The starting design is a 115-residue nanobody directed at a YwqK family antitoxin from Corallococcus. No binder described here has been made or assayed, so all structures and binding effects are predictions.

Target: MQRVQFDDLMVGDDQLMFWGDRPFSGVAFELFPNGRLAIETGYAEGLMEGGSRTWSELGVVVEEVQHWGGVRHGPSRSWDEEGRLRVEAVYEYGILVAEQRWSESGEKEGGWRMGPDDKLFRMLELNRARFGGRAPPV

Starting nanobody: QVQLVESGGGLVQAGGSLRLSCAASGFILSIIVMAWYRQAPGKEREWVAAIFGLSGTPKYADSVKGRFTISRDNAKNTVYLQMNSLKPEDTAVYYCYVLGFAPYWGQGTQVTVSA

Numbering is sequential along each chain rather than by an antibody scheme, and swaps always refer to the binder. The nanobody's CDR2 lies against the target's Phe6 to Val11 stretch and Glu30, while framework residues Tyr37 and Trp47 meet target residues Met10 to Gln15. CDR1 reaches the target's Phe6 and Ile39, and CDR3 its Gln15, Arg72, Tyr91 and Gly94.

## Step 1: Leu29Val

Leu29Val is a heavy loss for predicted binding, and the starting design is kept. In CDR1, Leu29 grazes the target's Glu63 and Arg72, whereas valine makes no steady contact. The binder's Ile32, Phe52 and Leu54 also lose hydrophobic contacts, suggesting that this position affects how neighbouring loops sit.

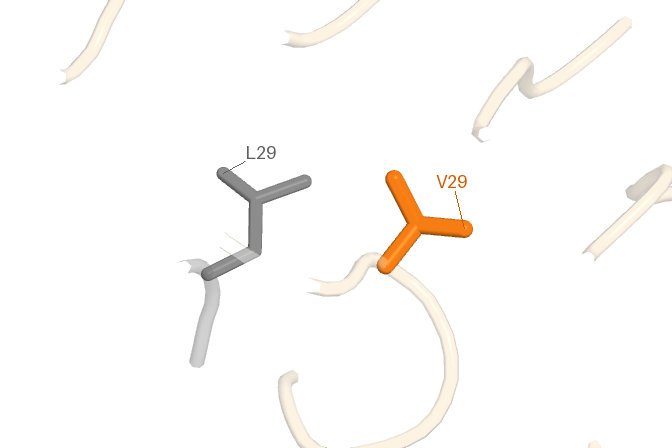
Leu29Val, with no target residue near enough to draw; close-ups show old side chains in gray, new ones in orange and target residues in blue. Each close-up shows one of several predicted models, with close polar atoms joined by dashes; only those that persist from model to model count as bonds in the text.

## Step 2: Val33Leu + Phe52Tyr

With Val33Leu + Phe52Tyr, predicted binding goes down sharply. Val33 in CDR1 lightly touches the target's Met17, and Phe52 in CDR2 rests against its Phe6, Leu9, Val11 and Met17. Both swaps add bulk near this hydrophobic patch, but no reliable pose emerges to show their effects. The pair is dropped.

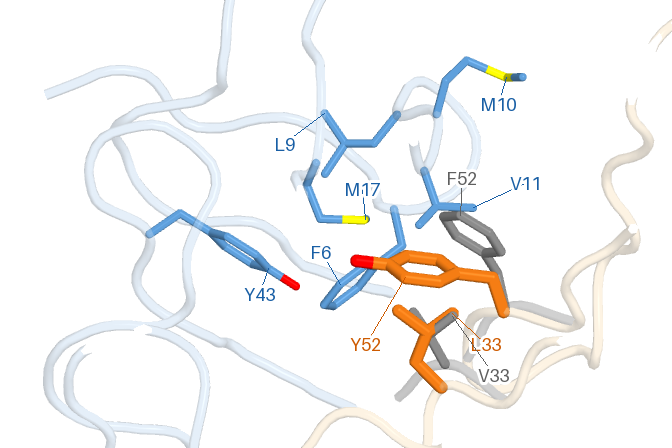
Val33Leu + Phe52Tyr laid onto the earlier pose, near target Phe6, Leu9, Val11 and Met17.

## Step 3: Val33Leu

In predicted binding, the Val33Leu variant is severely impaired and is set aside. Valine's light contact with the target's Met17 gives way to an uncertain pose. The longer side chain alone is enough to unsettle the starting design, though the contacts do not show why.

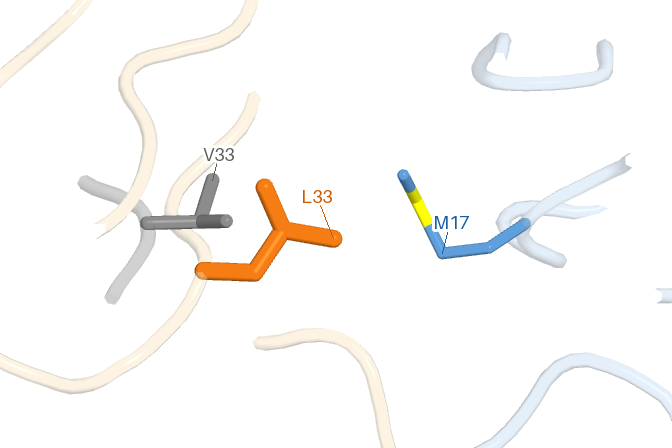
Val33Leu beside target Met17.

## Step 4: Ile28Tyr

The predicted binding outlook for Ile28Tyr is negative, so the starting design stands. This CDR1 residue trades glancing contact with the target's Val87 and Tyr91 for an equally faint one with Glu63. The ring finds no substantial partner, but such marginal contacts explain little.

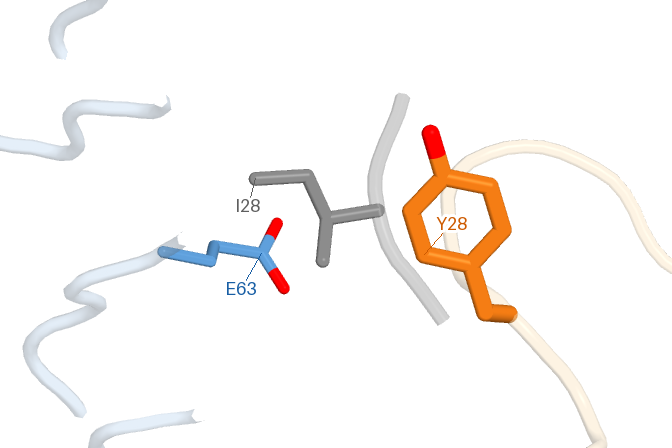
Ile28Tyr beside target Glu63.

## Step 5: Ile28Thr + Val33Leu + Phe52Trp + Pro103Ser

Should Ile28Thr + Val33Leu + Phe52Trp + Pro103Ser be adopted, the target is expected to be held far more weakly. Trp52 meets the target's Phe6 and Ile39 but gives up Leu9, Val11 and Met17. Leu33 reaches target Phe6 as the binder's Ile32 loses it, while Thr28 and CDR3's Ser103 make no lasting contact. The larger ring may fit the patch poorly, although the swaps cannot be separated. None is kept.

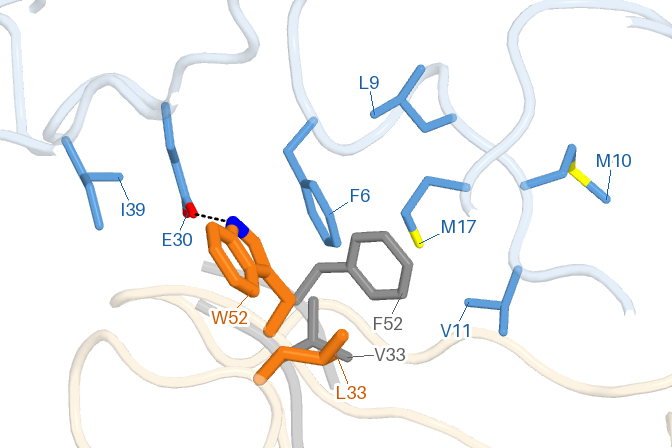
Phe52Trp and Val33Leu among target Phe6, Leu9, Val11, Met17 and Ile39.

## Step 6: Leu29Ser + Phe52Tyr

Leu29Ser + Phe52Tyr is predicted to bind far more tightly than the starting design and becomes the best design so far. Ser29 hydrogen-bonds to the target's Glu63, which leucine only brushed. Tyr52 stays against target Leu9 and adds a hydrogen bond to the Val11 backbone, giving up phenylalanine's other packing. Both new hydroxyl groups thus appear to find polar partners.

The pose also shifts, bringing the binder's Leu99 onto target Met48 and its Phe101 onto target Ile39. The gain may owe as much to this reseating as to the hydrogen bonds.

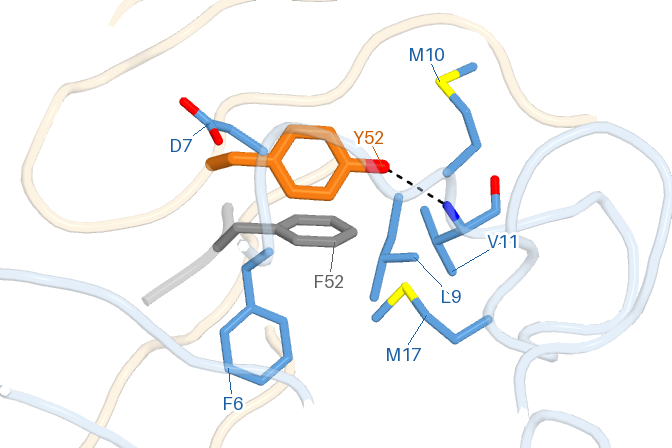
Phe52Tyr with target Phe6, Leu9, Val11 and Met17.

## Step 7: Ser30Thr + Tyr52Pro + Leu54Asp + Lys59Gly

Ser30Thr + Tyr52Pro + Leu54Asp + Lys59Gly counts as a major predicted loss and is discarded. No dependable pose is found. Ser30 in CDR1 was marginal, but the CDR2 swaps remove the Tyr52 ring and the lysine that hydrogen-bonds to the target's Asp7 and Leu9 backbone. Asp54 would also put a negative charge where leucine lay against target Glu30 and Phe32. Any of these could contribute.

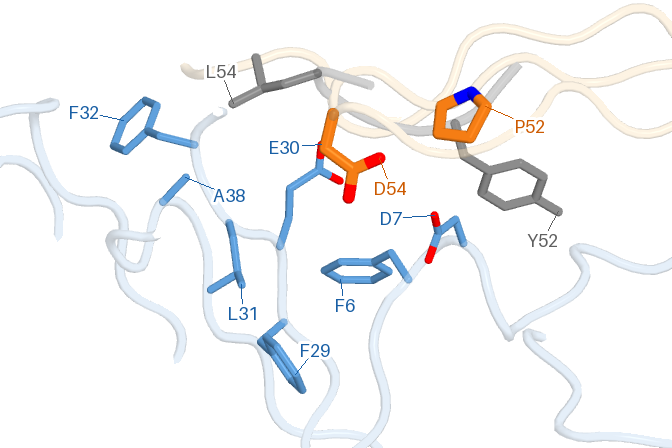
Tyr52Pro and Leu54Asp laid onto the earlier pose, near target Phe6, Asp7, Glu30 and Phe32.

## Step 8: Ser29Tyr + Ser55Asp + Tyr97Asn + Gly100Leu

For Ser29Tyr + Ser55Asp + Tyr97Asn + Gly100Leu, predicted binding falls steeply, and the set is rejected. The variant cannot be placed with confidence. Tyr29 replaces the small partner of the target's Glu63, and Asp55 in CDR2 would bring acid near its Asp7 and Glu30. In CDR3, Asn97 removes a ring from target Gln15, while Leu100 adds bulk near target Met48. No single cause is isolated.

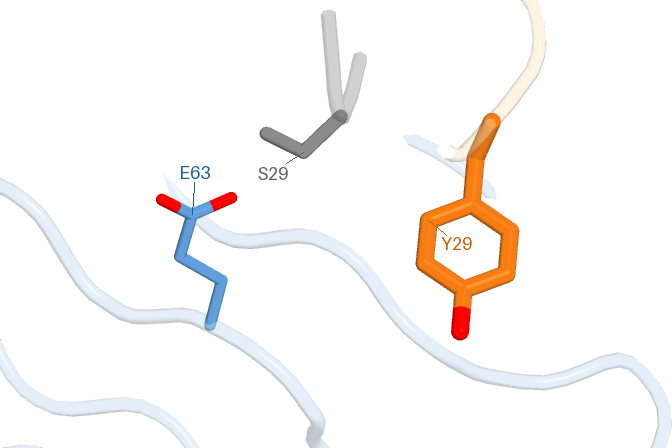
Ser29Tyr laid onto the earlier pose, beside target Glu63.

## Step 9: Ile32Leu + Tyr52Lys + Gly53Ala + Leu99Phe

Predicted binding of the Ile32Leu + Tyr52Lys + Gly53Ala + Leu99Phe variant is greatly impaired, and it is not carried forward. Its pose is unresolved. The replaced residues lay, respectively, against the target's Phe6, against Leu9, close to Glu30 and against Met48. A charged lysine seems ill suited to the hydrophobic surroundings of Tyr52, but the other swaps may share responsibility.

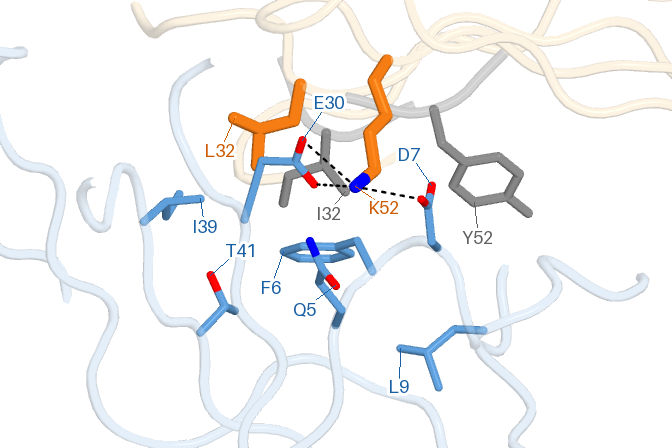
Tyr52Lys and Ile32Leu near target Phe6, Leu9, Glu30 and Ile39.

## Step 10: Ser29Ala + Tyr52Phe + Pro58Lys + Phe101Ser

The computed outlook for Ser29Ala + Tyr52Phe + Pro58Lys + Phe101Ser is weaker binding, leaving the best design so far in place. Ala29 and Phe52 lack the hydroxyls that bonded to the target's Glu63 and Val11. In CDR3, Phe101 had covered a broad strand surface including target Ile39, Thr54, Val65 and His67. Serine keeps the backbone bond to His67 and adds a bond to target Arg72, but loses that packing, a plausible cost. CDR2 position 58 stays clear of the target.

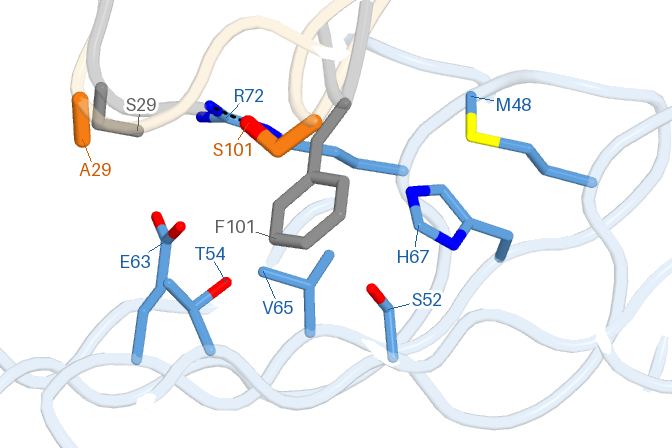
Phe101Ser and Ser29Ala with target Thr54, Glu63, Val65, His67 and Arg72.

## Step 11: Gly100Asp

With Gly100Asp in place, the target is predicted to be held more weakly, so glycine stays. Either residue only skims the target's Met48, and aspartate forms no steady salt bridge with nearby target Arg72. The contacts do not explain the decline; CDR3 may benefit from glycine's flexibility.

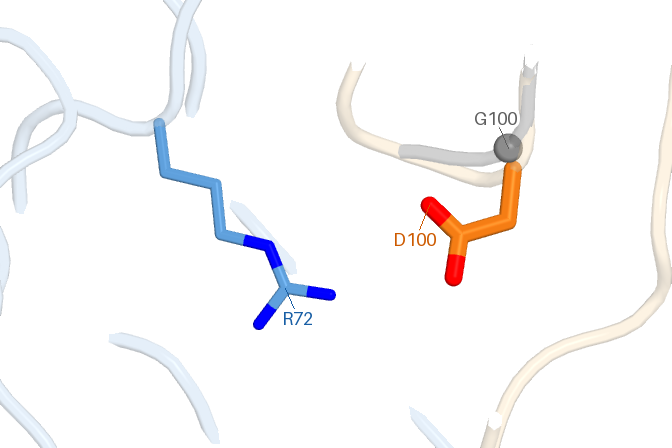
Gly100Asp beside target Arg72.

## Step 12: Val33Leu

Against the best design so far, Val33Leu is predicted to bind more tightly, and it is carried forward. Valine has no steady contact in this pose, whereas leucine reaches the target's hydrophobic Val11 and Met17. The binder's Tyr52 also gains packing with target Phe6 and a hydrogen bond to the Leu9 backbone.

The same swap was costly in steps 2 and 3. This variant differs from that of step 2 only by Leu29Ser, so the serine appears to permit an arrangement in which the extra length is useful.

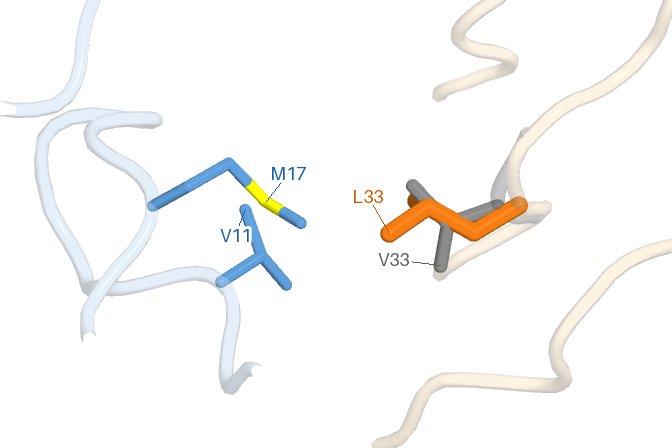
Val33Leu with target Val11 and Met17.

## Step 13: Ser30Pro + Ile32Leu + Ala102Ser + Pro103Ser

Ser30Pro + Ile32Leu + Ala102Ser + Pro103Ser is a gain for predicted binding and becomes the best design so far. Pro30 settles against the target's Ile39 and Thr54, which serine only grazed, and Leu32 adds target Ile39 to the existing Phe6 contact. In CDR3, Ser102 turns a faint touch on target Arg72 into a hydrogen bond, while position 103 remains unengaged.

Fuller nonpolar packing may underlie the gain, though no swap is isolated. Ser29 loses its hydrogen bond to target Glu63, so that bond seems dispensable here.

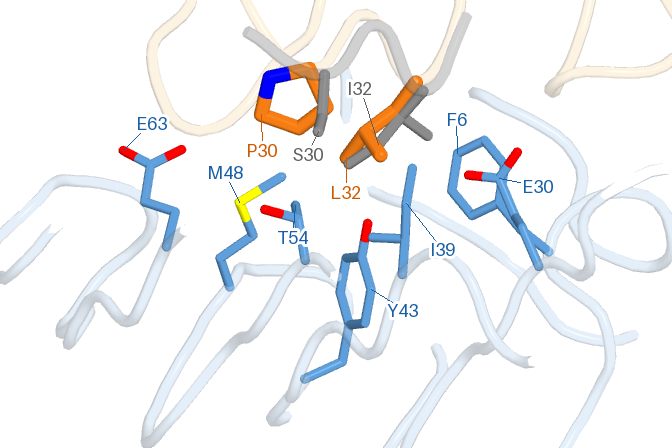
Ile32Leu and Ser30Pro with target Phe6, Ile39 and Thr54.

## Step 14: Tyr52Ile + Leu99Val

With Tyr52Ile + Leu99Val, expected binding drops markedly, and neither swap is kept. No trustworthy pose remains. Isoleucine cannot reproduce tyrosine's combination of ring packing against the target's Phe6 and hydrogen bonds to its Leu9 and Val11 backbone. The shorter Val99 may also fall short of target Met48.

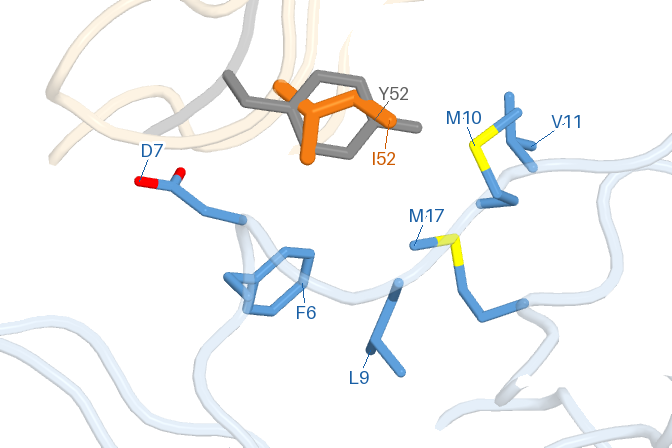
Tyr52Ile near target Phe6, Asp7, Leu9 and Val11.

## Step 15: Ile28Thr + Ser29Phe + Leu32Lys + Ser102Ala

In modelled binding, the Ile28Thr + Ser29Phe + Leu32Lys + Ser102Ala variant is much impaired and is abandoned. Lys32 gives up the target's Phe6 and Ile39 and lies near its like-charged Arg72, while Ala102 loses the hydrogen bond to that arginine. Thr28 and Phe29 find no steady partner. Lost packing and charge repulsion probably both contribute.

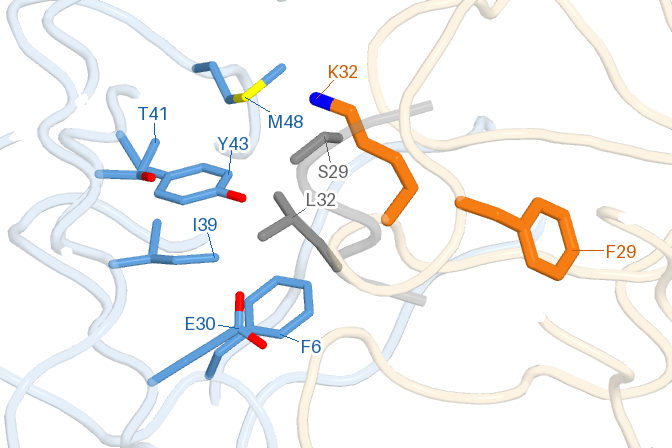
Leu32Lys and Ser29Phe near target Phe6, Glu30, Ile39 and Met48.

## Step 16: Ser55Asn

The predicted binding outlook for Ser55Asn is roughly neutral, and serine is retained. Ser55 hydrogen-bonds to the target's Asp7, which asparagine only brushes. The bond seems to matter little, perhaps because the binder's Thr57 and Lys59 also engage Asp7.

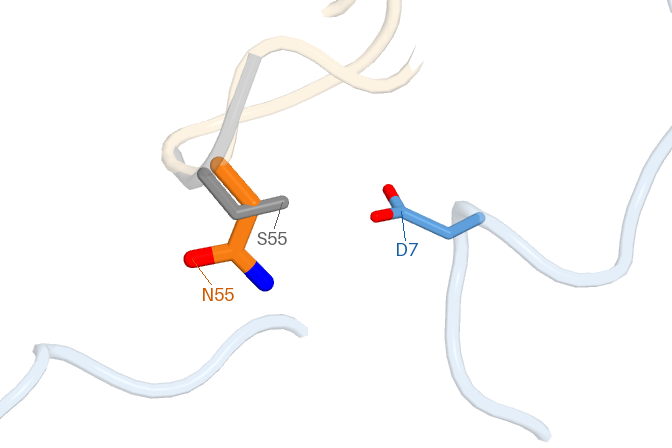
Ser55Asn beside target Asp7.

## Step 17: Leu32Pro + Thr57Ile + Leu99Phe + Phe101Arg

Were Leu32Pro + Thr57Ile + Leu99Phe + Phe101Arg adopted, the predicted hold on the target would be far weaker, so the set is dropped. No credible pose is obtained. The swaps replace leucines resting on the target's Phe6, Ile39 and Met48, remove a CDR2 hydroxyl bonded to its Asp7, and put a charge in place of the broadly packed Phe101 ring. Their separate effects are unknown.

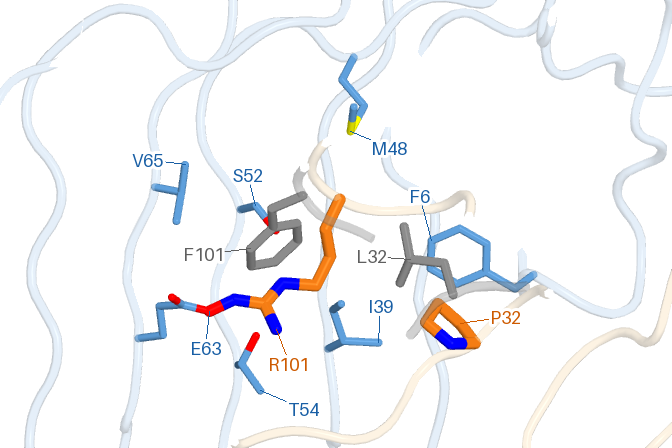
Phe101Arg and Leu32Pro near target Phe6, Ile39, Thr54 and Val65.

## The resulting design

The best design overall comes from step 13 and carries Leu29Ser + Ser30Pro + Ile32Leu + Val33Leu + Phe52Tyr + Ala102Ser + Pro103Ser. It is predicted to bind far better than the start, with a confidently modelled interface.

Final nanobody: QVQLVESGGGLVQAGGSLRLSCAASGFISPILLMAWYRQAPGKEREWVAAIYGLSGTPKYADSVKGRFTISRDNAKNTVYLQMNSLKPEDTAVYYCYVLGFSSYWGQGTQVTVSA

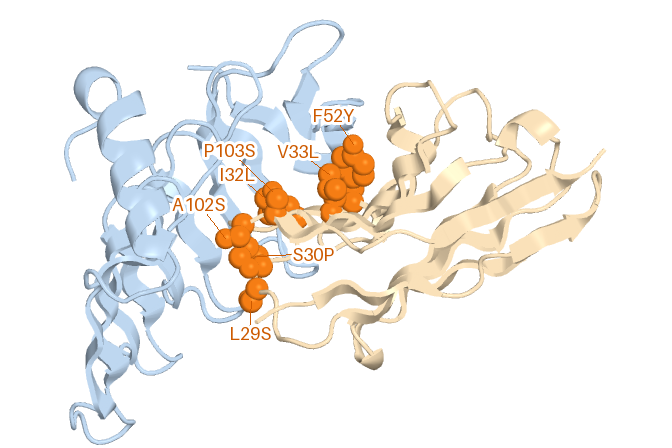
The final complex, with the target in pale blue, the binder in pale orange and side chains that differ from the start as orange spheres.

## What the target wants

The predictions favor nonpolar cover for the target's Phe6, Val11, Met17 and Ile39, supplied by the binder's Pro30, Leu32 and Leu33. Tyr52 joins this packing while hydrogen-bonding to the target backbone. In CDR3, they favor an aromatic Phe101 across the target's strands, Leu99 against its Met48 and glycine at 100. Small, polar Ser29 appears to make Leu33 workable, and Leu33 should not be introduced on its own.

Around this core, the binder's Thr57 and Lys59 bond to target Asp7, its Ser102 bonds to target Arg72, and framework Tyr37 and Trp47 hold the Met10 to Gln15 stretch. Binder position 55 accepts serine or asparagine.

The predictions disfavor Leu29Val, Ile28Tyr and Gly100Asp, each tested alone. Combined swaps argue more tentatively against removing the ring at binder position 52 or 101, placing charge at 32, 52 or 101, or setting acidic residues beside the target's Asp7 and Glu30.